# Designing a minibinder for LolB

The target is the outer-membrane lipoprotein LolB from Comamonas.

Target sequence: MHTSTLSFLLHRRACWLGLAAALALSACSTPPRPQDTARTSWSGRMGLQVHDPMAQEQSFSASFQLQGSAEQGQLDVFNPFGSQIARLQWTPEHAVLQQGSQMRHSDSLQELLRLSLGTELPVQALFSWLQGQPMTAEGWQVDLSRHAQGRITAQRISPPPQATLRVVLQPLQ

Starting binder sequence: QDFFFPFENPTPAEREFNRMDRLSREFDRIEAEAERLGGSEADLSPALRRRYRELLREAAEYDRKFAAHFRVR

Predicted complex (target, then binder):
Amino acid sequence: MHTSTLSFLLHRRACWLGLAAALALSACSTPPRPQDTARTSWSGRMGLQVHDPMAQEQSFSASFQLQGSAEQGQLDVFNPFGSQIARLQWTPEHAVLQQGSQMRHSDSLQELLRLSLGTELPVQALFSWLQGQPMTAEGWQVDLSRHAQGRITAQRISPPPQATLRVVLQPLQ
Amino acid sequence: QDFFFPFENPTPAEREFNRMDRLSREFDRIEAEAERLGGSEADLSPALRRRYRELLREAAEYDRKFAAHFRVR
């Protein structure tokens, strides 16, 4: 095992250029077609800022891996050193937040989001925005103009507290 | 250099993440050096070992602050 395996070598883009020409003729063993309407995983960096006038302004930034859909999925949150510091899992009826040895269950993903992050998030719309597709979420504005560069900005204007979510997606390999 | 959080006018949290991301890359380089030399912190030069421990303290402090955002209230 040599050091070159850790780096993804030149940020993955060099590897991609060598492979892109070869893929035109056959589906790879497992992936669906490149339009990826079936895409169910994303990774990257996120930043969340919540303006709560009854508390100190709350903000954080993290790496993440997201799987699934608005109805059933998993979000893993990592510090910059790659350690998993939180896991959120949900189904239509149940959600679990795990942080270290602490675990909280709820019937509602949105309840766990309010308790942990200080704001509900428009999860159905978020999954659409991650695919580069607009979807109206009441009280939210989204900027997808830089989605081709893997960047998404979404802001909740109403109701308070106001929040800003920024996402930088890791490129597809 | 990576494109992570290349937003203009970063928030304080985004600036802190960018700083920690730079430190994590330095951390990874030091761990790669340790692996090359024998696989242990003890194999690092005294200067690199000191820096490695500084980075561990920075990471622990960051984790403590970050955990406050996910603590059940």

All structures and binding changes here are computational predictions, not measurements.

## The binder's ends and helices

Problem 1: Does the binder hold the target more tightly after mutation of its arginine 73 to asparagine?

Solution: Seemingly not; its predicted grip stays similar. Arg73 only grazes the target's Gln58, Arg114, Leu115 and Gly118, and Asn73 finds no lasting partner. The pose shifts, and binder residues Phe5, Pro6 and Phe7 shed some packing. The starting design remains the parent sequence, the best so far, on which each trial builds.

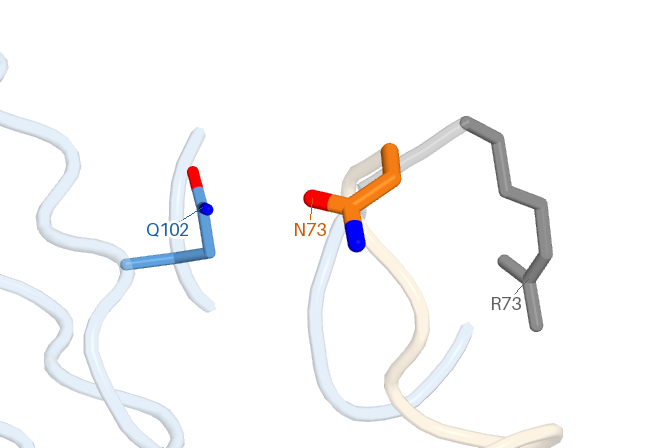
Arginine 73 to asparagine near target Gln102, with the old binder laid onto the new pose, the old side chain gray, the new one orange and target residues blue. These views use one predicted model apiece and draw its polar contacts as dashes; the text follows the consensus of the predictions, so the two can differ.

Problem 2: Does alanine 34 to methionine hurt binding?

Solution: No, predicted binding is essentially unchanged. Neither side chain at this position in the binder's first helix engages the target. The parent sequence stays.

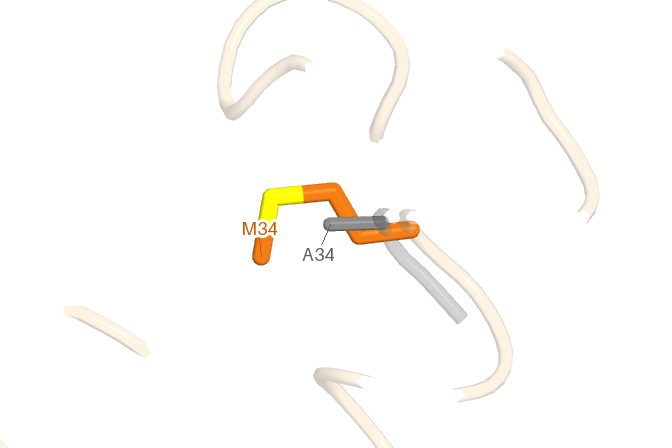
Alanine 34 to methionine, with no target residue close enough to draw.

Problem 3: With phenylalanine 7 to aspartate and methionine 20 to isoleucine, does the binder become less sticky?

Solution: Yes, it is predicted to be less sticky, and both mutations are dropped. In the binder's N-terminal loop, Phe7 rests against target Arg151, Arg166 and Val168, while Met20 in the first helix meets target Pro80 and Phe81. The variant cannot be placed reliably, so its contacts are unknown, and neither mutation can be blamed alone.

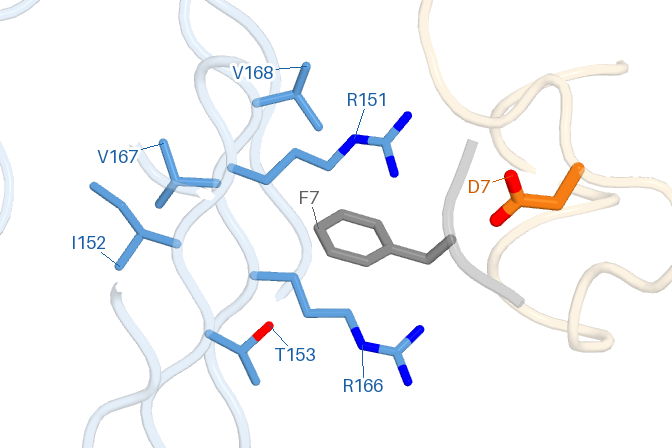
Phenylalanine 7 to aspartate, laid onto the earlier pose near target Arg151, Arg166 and Val168.

Problem 4: Does the binder gain or lose affinity with glutamine 1 to asparagine and phenylalanine 66 to leucine?

Solution: It gains predicted affinity, and this variant becomes the parent sequence. Position 1 has no stable contact either way. In the second helix, Phe66 lies against target Phe60, Ala62, Val77 and Ile85, whereas Leu66 meets Asn79 and Ile85. The pose shifts, and the backbone of binder Glu8 gains a hydrogen bond to target Arg166. A smaller hydrophobic side chain may let the helix settle differently, though this trial does not separate the mutations.

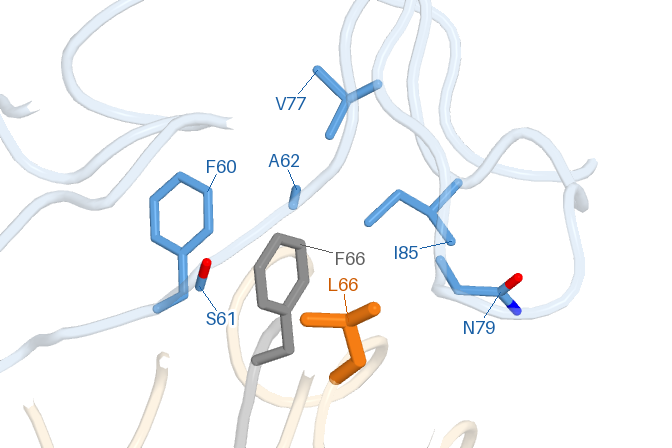
Phenylalanine 66 to leucine among target Phe60, Ala62, Val77, Asn79 and Ile85.

## Around the target's Arg166

Problem 5: How would you describe the impact of glutamate 14 to tryptophan on binding?

Solution: Negative, by prediction, so it is not kept. Glu14, in the binder's first helix, forms a salt bridge with target Arg166. Tryptophan instead lies across target Arg45, Met46, Gly47 and Arg166, and the shifted binder loses packing from Phe3, Phe5 and Phe7. Added bulk apparently cannot replace the charge pair.

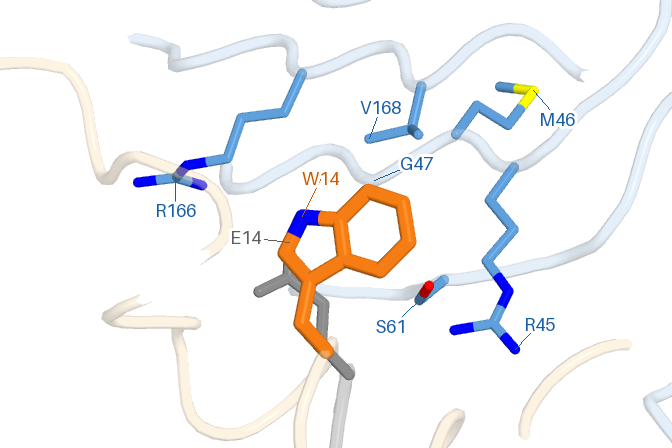
Glutamate 14 to tryptophan beside target Arg45, Met46, Gly47 and Arg166.

Problem 6: Does the glutamate 14 to asparagine variant hold on more tightly?

Solution: Seemingly not; its modelled grip loosens, and Glu14 stays. Asn14 touches and hydrogen-bonds to target Arg166 but cannot form a salt bridge. The pose shifts, adding contacts from binder Glu16 and Phe17 while losing the same loop packing as before. Both a large and a small neutral residue fall short, suggesting that the negative charge matters.

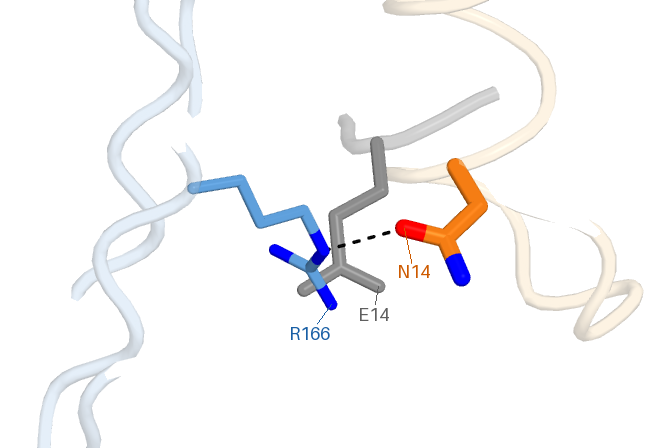
Glutamate 14 to asparagine beside target Arg166, with the old binder laid onto the new pose.

Problem 7: Does proline 10 to tyrosine hurt binding?

Solution: No, computed binding is about the same, and the parent sequence stays. Either loop residue merely brushes target Arg166. As the pose shifts, the backbone hydrogen bond to that arginine passes from binder Glu8 to Asn9, and binder Phe7 loses some packing at no evident cost.

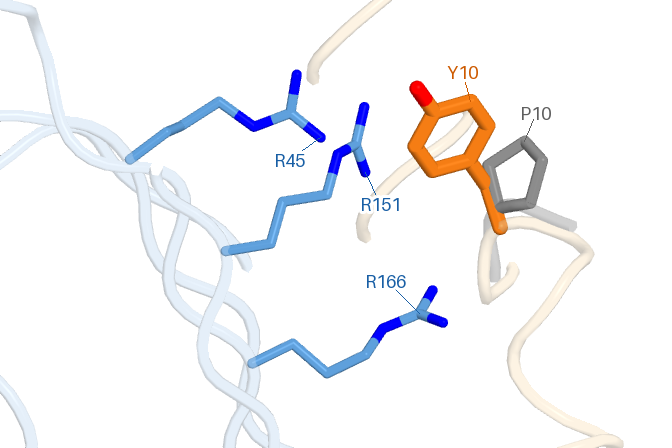
Proline 10 to tyrosine near target Arg45, Arg151 and Arg166.

## The terminal loops and the target's Phe81

Problem 8: With arginine 73 to asparagine in the current parent sequence, does the binder become less sticky?

Solution: No, it is predicted to become far stickier, and the mutation is carried forward. Arg73 only skims target Arg104, whereas Asn73 hydrogen-bonds to it through its backbone. In the shifted pose, binder Arg71 does likewise, and binder Ala67 and His69 meet target Gln99 and Gln58, respectively.

Removing a positive charge near Arg104 may let the tail settle. The same mutation is neutral in trial 1, so its benefit seems to depend on the background established in trial 4.

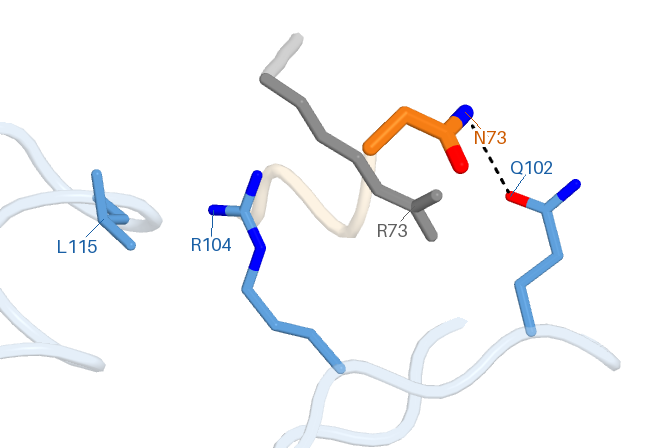
Arginine 73 to asparagine near target Gln102, Arg104 and Leu115.

Problem 9: Does the binder gain or lose affinity with phenylalanine 7 to aspartate and phenylalanine 27 to lysine?

Solution: Neither; predicted affinity is conserved, and the parent sequence stays. Asp7 gives up the ring's contacts with target Arg166, Val167 and Val168. In the first helix, Lys27 touches target Phe81 as Phe27 does, plausibly through its hydrocarbon stem. This casts suspicion on Ile20 in trial 3, although the parent sequences differ.

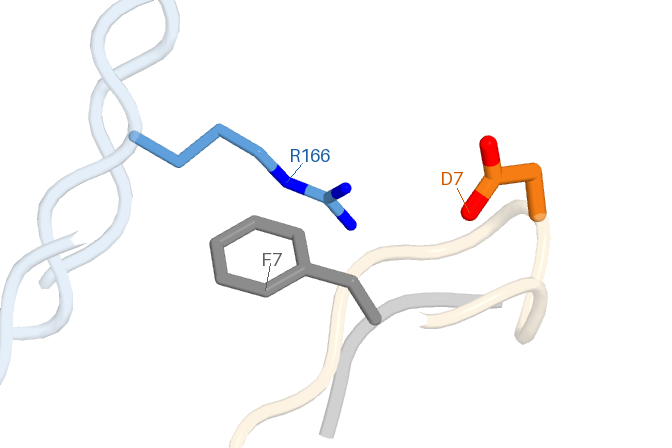
Phenylalanine 7 to aspartate near target Arg166, with the old binder laid onto the new pose.

Problem 10: What is the impact of returning asparagine 1 to glutamine?

Solution: Negligible, by prediction, so Asn1 stays. Neither residue holds a contact with the target. This suggests that Leu66 accounts for the gain in trial 4.

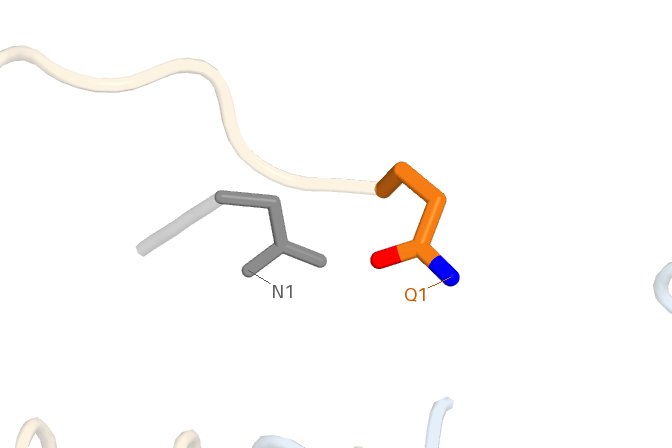
Asparagine 1 to glutamine, with the old binder laid onto the new pose and no target residue within drawing range.

Problem 11: Does the leucine 55 to isoleucine variant hold on more tightly?

Solution: Seemingly yes; its predicted grip tightens, and it becomes the parent sequence. Leu55, in the second helix, has no lasting target contact, but Ile55 reaches target Phe81. Moving the side chain's branch point probably improves the hydrophobic fit around that ring.

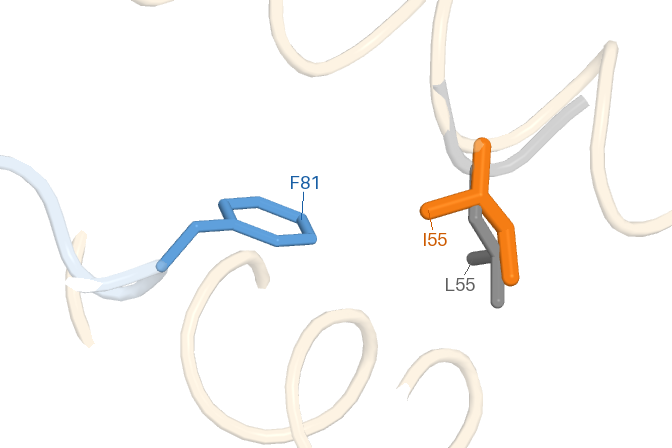
Leucine 55 to isoleucine beside target Phe81.

Problem 12: Does alanine 34 to methionine hurt binding in this parent sequence?

Solution: No, predicted binding is again essentially unchanged, and Ala34 stays. As in trial 2, both residues sit away from the target.

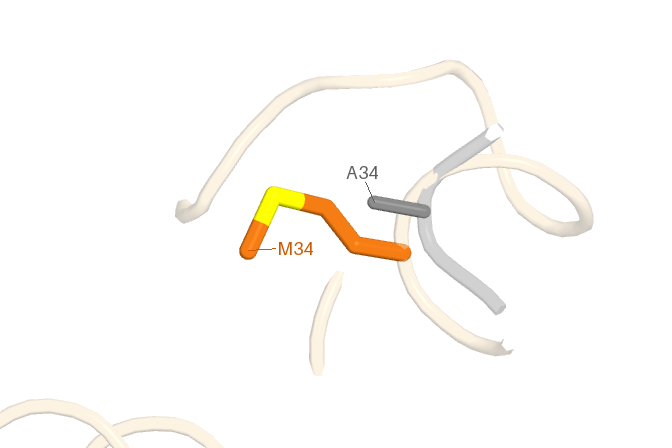
Alanine 34 to methionine, with no target residue near enough to show.

## The central strand and the interface's flanks

Problem 13: With phenylalanine 17 to tyrosine, does the binder become less sticky?

Solution: No, it is modelled as about equally sticky, and Phe17 stays. From the first helix, either ring nestles against target Arg45, Ser61, Ala62 and Pro80. Tyrosine adds a hydrogen bond to target Ser63, which perhaps only repays the cost of taking its hydroxyl out of water.

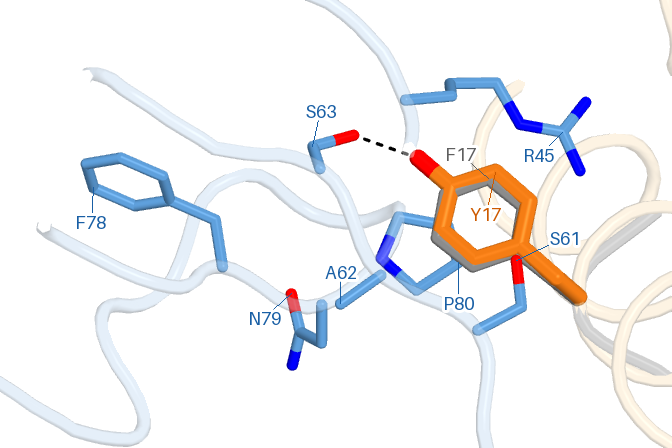
Phenylalanine 17 to tyrosine among target Arg45, Ser61, Ala62, Ser63 and Pro80.

Problem 14: Does the arginine 71 to glycine variant gain or lose affinity?

Solution: It loses a great deal of predicted affinity and is dropped. In the binder's tail, Arg71 hydrogen-bonds to target Gln58 and the backbone of Leu115, while its own backbone bonds to target Arg104 and Ser116. Gly71 keeps only a glancing touch on Arg104, and binder Ala67 and Val72 lose contacts too. Glycine removes the side chain and probably leaves the tail too flexible to hold its backbone bonds.

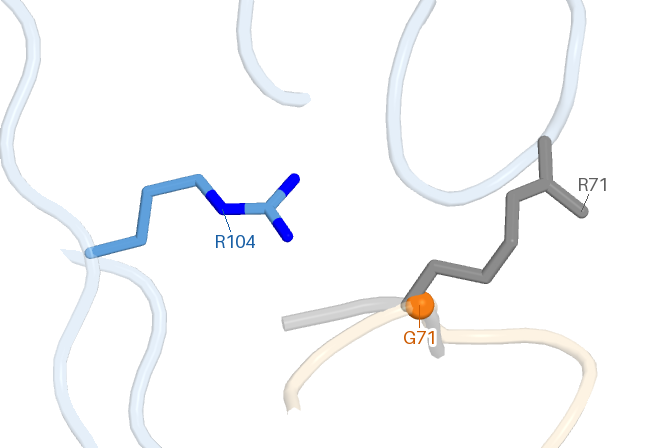
Arginine 71 to glycine near target Arg104, with the old binder laid onto the new pose.

Problem 15: How would you describe the impact of phenylalanine 17 to methionine?

Solution: Strongly negative, by prediction, so Phe17 stays. Met17 touches the same target residues, so local contacts do not explain the drop. Farther away, binder Ala67 and Arg71 lose backbone hydrogen bonds, although Phe70 gains a contact with target Gln99. Since tyrosine is tolerated, a rigid, flat ring here may steady the whole interface.

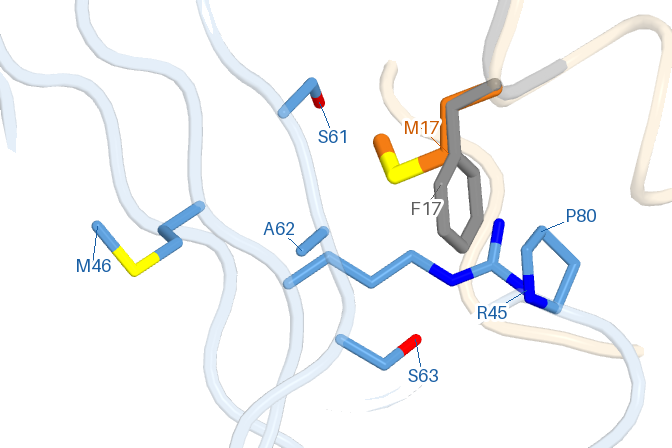
Phenylalanine 17 to methionine near target Arg45, Ser61, Ala62 and Pro80, with the old binder laid onto the new pose.

Problem 16: Does the phenylalanine 7 to glutamine variant hold on more tightly?

Solution: Seemingly not; its predicted grip stays similar, and Phe7 is retained. The ring lies against target Arg45, Met46, Arg166, Val167 and Val168. Gln7 keeps none of this, and binder Glu8 loses its backbone bond to Arg166. As in trial 9, extensive contacts need not make a residue important.

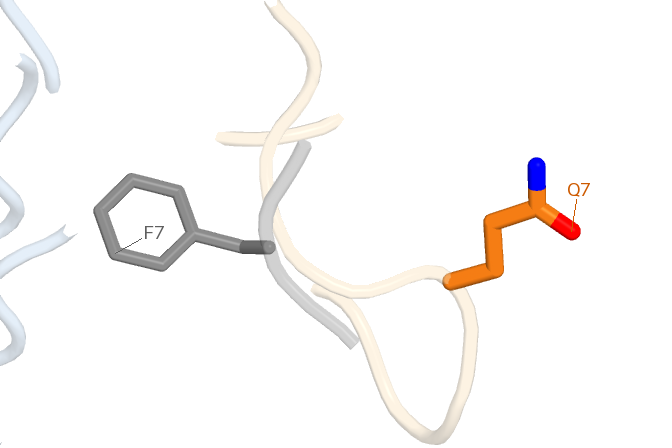
Phenylalanine 7 to glutamine, with the old binder laid onto the new pose and no target residue close enough to draw.

## What LolB wants from a binder

The best design carries glutamine 1 to asparagine, leucine 55 to isoleucine, phenylalanine 66 to leucine and arginine 73 to asparagine, and is predicted to bind far better than the start.

Final sequence: NDFFFPFENPTPAEREFNRMDRLSREFDRIEAEAERLGGSEADLSPALRRRYREILREAAEYDRKLAAHFRVN

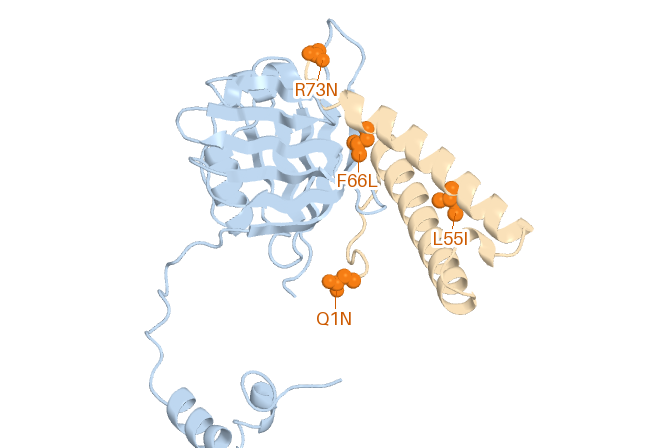
The final complex, with the target pale blue, the binder pale orange and side chains that differ from the start as orange spheres.

The predictions favor a binder with an aromatic ring at position 17, a negative charge at 14 facing target Arg166, isoleucine at 55 against target Phe81 and, probably, leucine at 66. In the tail, they favor Arg71 with its hydrogen bonds and, in the Leu66 background, neutral asparagine at 73 near target Arg104.

Binder positions 1, 10 and 34 tolerate the mutations tried, as do 7 and 27 in later parent sequences. The predictions argue against neutral replacements at 14, methionine at 17, glycine at 71 and the pairing of Asp7 with Ile20.